The target is a CENP-V/GFA domain-containing protein from Alphaproteobacteria.

Target sequence: MSTHHASCLCGSVHCDVEIDSPEIHCCHCKMCRRWGGGPAFVVTLAKAPQFSDASALKIYRSSEWAERLFCRHCGTSVLWRSLDGTFQALPVALLDDAPDLPFTTEVFIDDKPDYYTFAGTRTCLTGAQAIAAFTETPDKTPEA

Starting antibody Fv: VH: QVQLVQSGAEVKKPGASVKVSCKASGYTFTKLVISWVRQAPGQGLEWMGVINHDDTTHYAQKLQGRVTMTTDTSTSTAYMELRSLRSDDTAVYYCARLIGIIKKVWGQGTTVTVSS VL: DIQMTQSPSSLSASVGDRVTITCRASEDEGVIVSWYQQKPGKAPKLLIYADSTLDTGVPSRFSGSGSGTDFTLTISSLQPEDFATYYCQQIWHGTTFGQGTKLEIK

Predicted complex (target, then binder):
């Protein structure tokens, strides 16, 4: 695990994050592409980030189980997270140190439009395959 | 394993309120996401709403204004209150915990009967 | 909100039959579906999540398939204990249940 500083475009939202796995995933789902204007390149976090100024955030409840956080001033997409606290993903481009991480996985490949394809070889999962894999993981919610 | 145990059956008159409890056991948790679903006699399942561990809620549009969902993290208990009861609120009320992203574990159900 | 429409509303079948229950989403928004079995007087029991993944302990005669707007629950060889009502649910865009399918064993 490694600790990084993340910030939005205007700097109003900033936090320290711990990356769970040192690898980049890309999500092609329709919600991610609508929310960010393209596929989402993310890192998965080991635990919820600590925001220094939570008042700079807005929260959108995107489903029964998930929400999306963004900067209220500049609109930067900051975090996608499950309500039960077991999953958090942050756009890799928000990491101030721009770490050199491998791009290993594409998820929701069945939602990917035809107008782009990434060079190289990596694991590709359908949306159902990705959700099944995350759901099969034992409950990791930390005890207080 | 987490189990959900709900409060007992209730008989209410029209215009009253009911508050159903749902206690999580088996682990000490501070981060529960609880949905509520009801089922009228002989009918299908109807989603009522969801509450997360920080008490943010999202209710079905049909029930907005009549339903309140809360939690008490010190006792690992979720509550659903339905006000201004009508006869068509007669149903079995279930709580369900979301596990991971999409799986649900259900409580045993609480029968609420609304009759004059 | 995305509506989920099940068909048929009810069916009767014999032990050993292959049965198929369908669930259709009103819009193609990339929903992902779970299937539940409910016996009288009992809470719903999860059978299948993420379209096609069997929950732990669910017999292999149950299977799920589908994508886009059309999803199917199949029981390959019906058993007497499979008498129940079956529901689909999506929670990807809001949350909605199908109206249910009552399976009666002849």

All structures and outcomes described here are computed predictions, and none comes from an experiment.

Step 1 is heavy-chain I102→S + light-chain W92→H, numbering sequentially along each chain. In the starting design, our first parent, I102 rests against target T135, while W92 touches target W65, F108 and I131. On a quick pass, the pair seems to hurt predicted binding badly. The variant cannot be placed reliably on the target, so its contacts are unknown. Both replacements are smaller and more polar, which suggests a loss of hydrophobic packing.

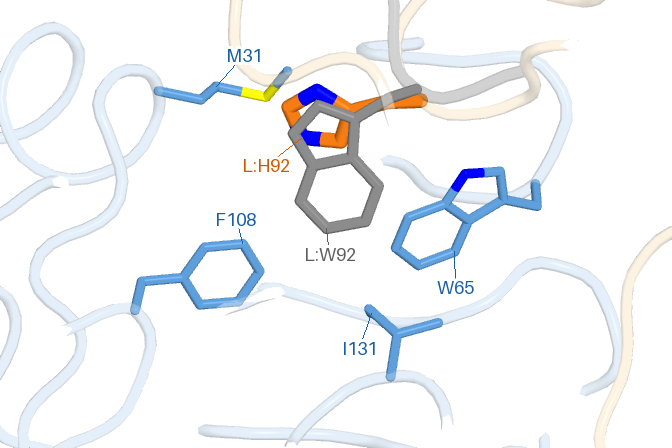
Light-chain W92→H overlaid on the parent's pose, with the old side chain gray, the new one orange, and target M31, W65, F108 and I131 blue. Throughout, dashed lines are the polar contacts of just the one model drawn; the text follows the consensus of the predictions, so the two can differ.

Step 2 is light-chain D28→P + Y49→D. D28, in CDR-L1, holds target K30 through a salt bridge and a backbone hydrogen bond, and framework Y49 lies against target T135. These substitutions severely compromise predicted affinity, and no dependable binding orientation emerges. Proline has neither a charge nor a backbone NH, and aspartate cannot cover the surface a tyrosine ring does, so either could be responsible.

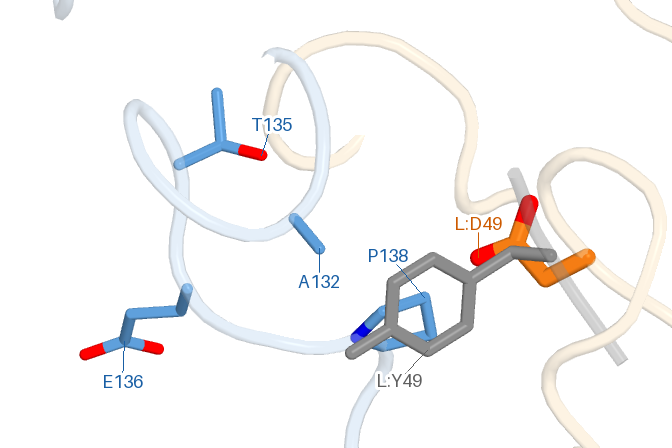
Light-chain Y49→D beside target A132, T135, E136 and P138.

Step 3 is light-chain Y49→G + T95→V. Y49 touches target T135, and T95, in CDR-L3, both contacts and hydrogen-bonds to target E64. In the prediction, the combination appears to weaken binding greatly, leaving the complex poorly defined. Valine resembles threonine in shape but lacks its hydroxyl, so it may deprive the target's carboxylate of a partner. Losing the whole side chain at position 49 could matter as much.

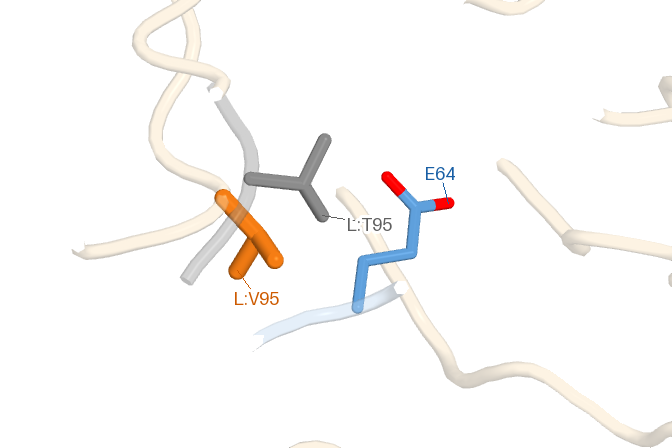
Light-chain T95→V next to target E64.

Step 4 moves to CDR-H1 with heavy-chain V33→N + S35→K. V33 sits against target L83 and D84, and S35 gives another hydrogen bond to target E64. At first look, modelled binding seems to suffer heavily, and there is no trustworthy arrangement to inspect. Lysine beside glutamate sounds attractive, but a long side chain may not fit where serine does. Asparagine is also probably a poorer neighbor for the target's leucine.

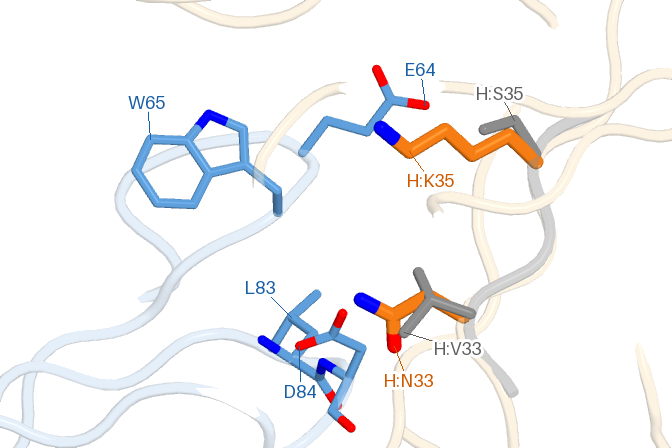
Heavy-chain V33→N + S35→K overlaid on the parent's pose, with target E64, W65, L83 and D84.

Step 5 is heavy-chain N52→Y + light-chain G30→P. N52, in CDR-H2, leans on target L83, whereas G30 only grazes target K30. The pair sharply reduces computed affinity, and the antibody's position becomes uncertain. Tyrosine may be too bulky here, or proline may deny CDR-L1 a backbone shape that glycine allows.

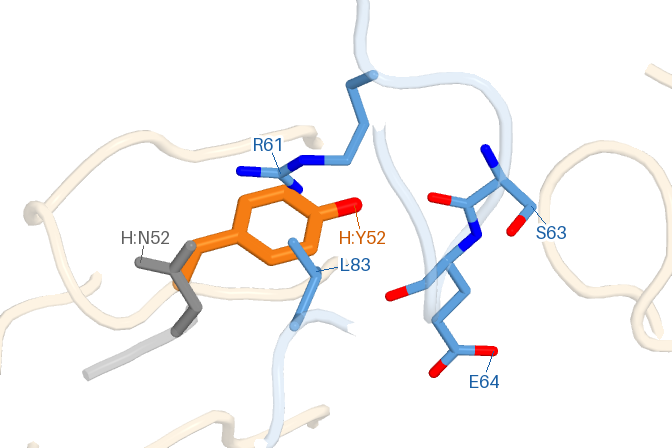
Heavy-chain N52→Y superimposed on the parent's pose, near target R61, S63, E64 and L83.

Step 6 is heavy-chain S35→H + T56→W. Both old residues make hydrogen bonds, S35 to target E64 and T56 to target R61. As modelled, binding appears to be strongly compromised, with no clear placement on the target. Two small hydroxyl side chains have become rings, which plausibly cannot reproduce those bonds in the same space.

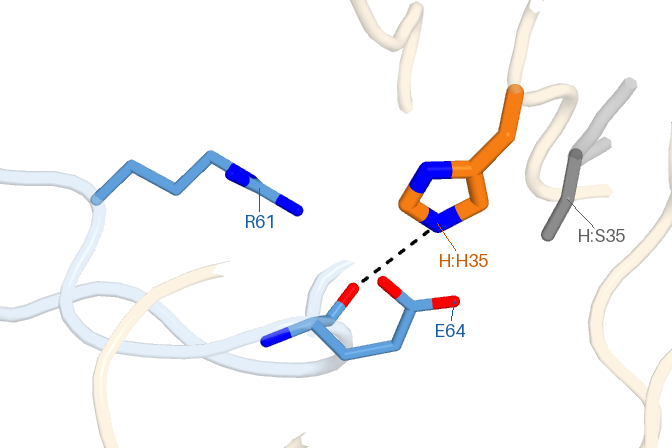
Heavy-chain S35→H with target R61 and E64.

Step 7 is heavy-chain V33→R + light-chain D28→Y. V33 contacts target L83 and D84, and D28 pairs with target K30. The change seems to do great harm to predicted binding, and the new contacts cannot be read with confidence. Arginine could in principle pair with target D84, but, like asparagine earlier, it gives up a compact nonpolar surface. Tyrosine, like proline, removes the charge at position 28. Either loss might explain the result.

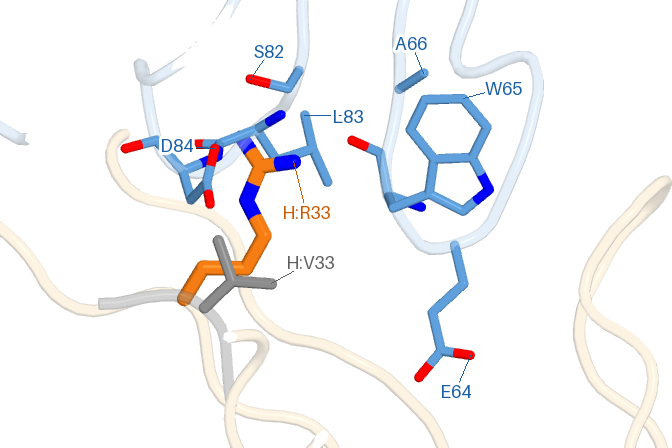
Heavy-chain V33→R overlaid on the parent's pose, among target E64, W65, L83 and D84.

Step 8 is heavy-chain N52→W + light-chain I91→W. N52 touches target L83, while I91 lies against target E64 and W65 and hydrogen-bonds to the latter through its backbone. The substitutions cut expected affinity drastically, and no convincing complex forms. Crowding is a reasonable guess, since tryptophan adds useful surface only where there is room for it.

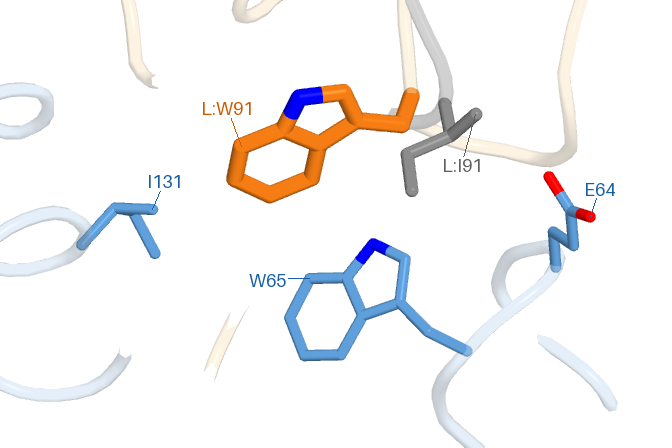
Light-chain I91→W superimposed on the parent's pose, with target E64, W65 and I131.

Step 9 is heavy-chain K31→R + T56→R. K31 rests on target T141, and T56 hydrogen-bonds to target R61. In the prediction, this pair appears to boost binding, and it becomes the parent. R31 now hydrogen-bonds to the backbone of target G85. R56 lies against target E67 and forms a salt bridge with it, although it also approaches the like charge of target R81. Arginine's reach and multiple donor groups probably outweigh that repulsion, but we cannot credit either substitution alone.

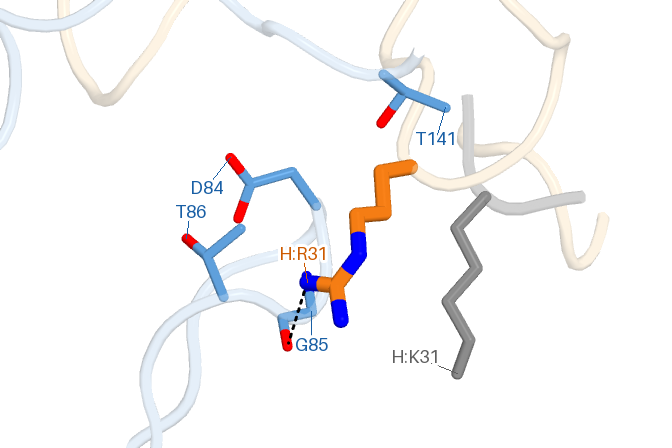
Heavy-chain K31→R near target D84, G85, T86 and T141.

Step 10 is heavy-chain T28→V + R31→W. T28 just brushes target P142 and A144, and R31 has its bond to the backbone of target G85. On a quick pass, modelled binding seems much worse than the parent's, and the binding geometry is unresolved. Exchanging a flexible, charged donor for a rigid ring may be the cost, though the valine could contribute.

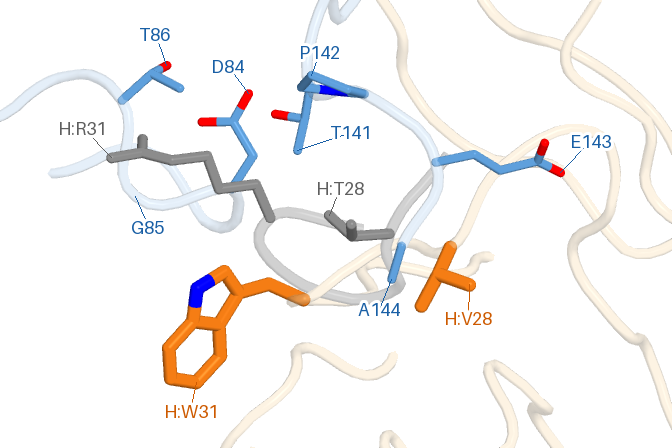
Heavy-chain T28→V + R31→W overlaid on the parent's pose, with target D84 to T86 and T141 to A144.

Step 11 is heavy-chain Y27→L + R56→K. Y27 makes only glancing contact with target E143, while R56 pairs with target E67 close to target R81. These substitutions severely compromise predicted affinity. The antibody shifts, leaving L27 faintly touching target A46 and K56 without a consistent partner. Also gone are the hydrogen bonds from heavy-chain R31 to target G85 and from light-chain D28 to target K30, along with the contact between heavy-chain H58 and target R61. Positive charge alone may be insufficient at position 56, or Y27 may support the shape of CDR-H1.

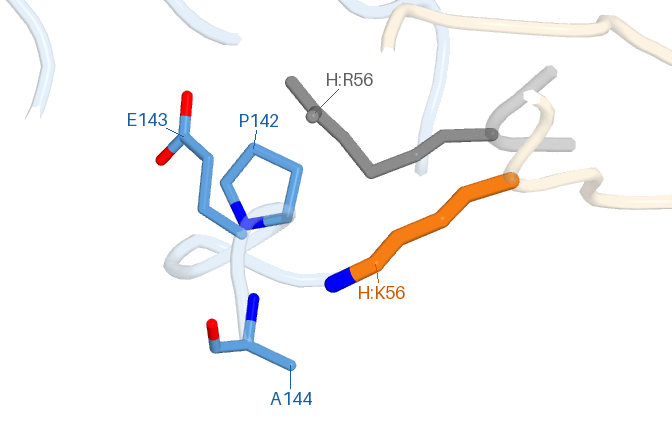
Heavy-chain R56→K with the parent overlaid on the variant's pose, showing target P142, E143 and A144.

Step 12 is heavy-chain I101→L + light-chain I32→F. I101, in CDR-H3, touches target W65, I131 and F134, and I32, in CDR-L1, touches target F108, G127 and I131. As computed, binding appears to improve, and both substitutions are carried forward into a new parent. L101 keeps target W65 and I131 but releases F134, while F32 retains the same neighbors. Elsewhere, the hydrogen bonds from heavy-chain R31 to target G85 and from light-chain D28 to target K30 disappear, as does the contact between light-chain A50 and target A132. The contacts alone therefore do not explain the gain. The new side chains may simply fit this hydrophobic patch more snugly.

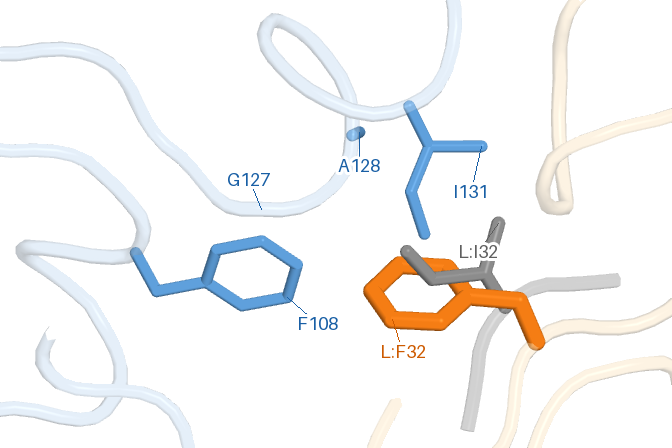
Light-chain I32→F beside target F108, G127, A128 and I131.

Step 13 is heavy-chain R31→K + S35→R. In this parent, R31 rests against target T86, and S35 still hydrogen-bonds to target E64. The pair seems to hurt predicted binding greatly, with no reliable orientation on the target. Because the starting design accommodates lysine at position 31, suspicion falls on position 35. Lysine, histidine and arginine may all be too large there, although none is tested alone.

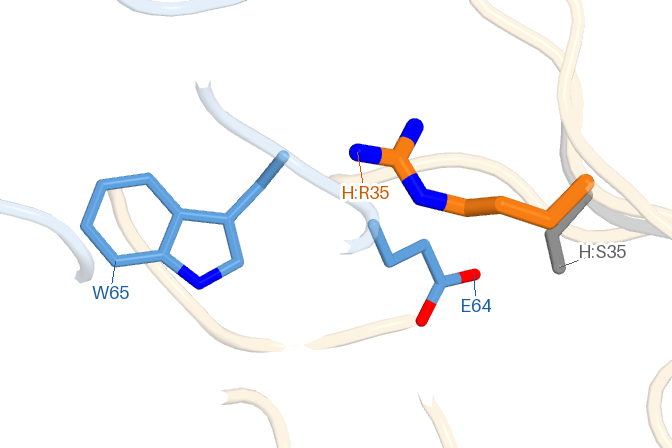
Heavy-chain S35→R superimposed on the parent's pose, with target E64 and W65.

Step 14 is heavy-chain K103→R + light-chain G30→E. In the parent, K103 forms a salt bridge with target E64, and G30 scarcely reaches target K30. The substitutions lower computed affinity steeply, so the parent stays. R103 preserves the salt bridge, while E30 contacts target C29, K30, F108 and D111 and hydrogen-bonds to the backbone of target K30. However, heavy-chain V50 and H58 lose touch with target L83, and light-chain G94 loses its backbone bond to target S62. These losses, together with repulsion between E30 and target D111, probably outweigh the added contacts.

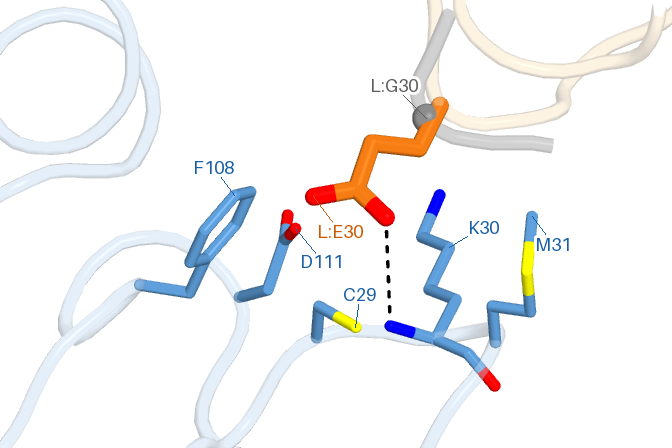
Light-chain G30→E among target C29, K30, M31, F108 and D111.

The best design overall is the one from step 12, carrying heavy-chain K31→R + T56→R + I101→L and light-chain I32→F. It is predicted to bind far better than the starting design, with moderate confidence in the modelled interface.

Final sequence: VH: QVQLVQSGAEVKKPGASVKVSCKASGYTFTRLVISWVRQAPGQGLEWMGVINHDDRTHYAQKLQGRVTMTTDTSTSTAYMELRSLRSDDTAVYYCARLIGLIKKVWGQGTTVTVSS VL: DIQMTQSPSSLSASVGDRVTITCRASEDEGVFVSWYQQKPGKAPKLLIYADSTLDTGVPSRFSGSGSGTDFTLTISSLQPEDFATYYCQQIWHGTTFGQGTKLEIK

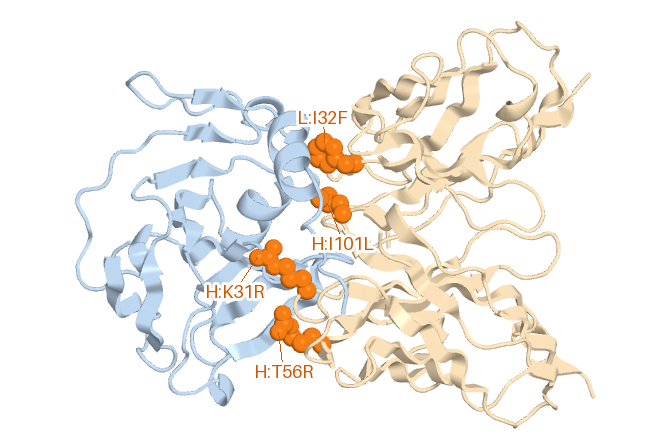
The whole final complex, with the target pale blue, the antibody pale orange, and side chains that differ from the start as orange spheres.

What does this target want from a binder? The predictions favor surrounding target E64 with well-placed polar partners: hydrogen bonds from heavy-chain S35 and W47 and light-chain T95, and a salt bridge from heavy-chain K103. For the hydrophobic patch of target W65, F108 and I131, they favor aliphatic side chains at heavy-chain 98 and 101 and aromatic rings at light-chain 32 and 92. Compact heavy-chain V33, V50 and N52 suit target L83. Around these sites, the preferred design has arginine at heavy-chain 31 and 56, the latter facing target E67, and acidic light-chain D28 and E29 facing target K30 and R34.

Since every step changes two residues, advice on any single position remains an inference. With that caution, the predictions argue against bulky side chains at heavy-chain 33, 35 and 52 or light-chain 91, against removing the ring of light-chain Y49 or the charge of light-chain D28, and against placing an acid beside target D111. They favor preserving the polar network around target E64 while refining hydrophobic fit and charge pairing nearby.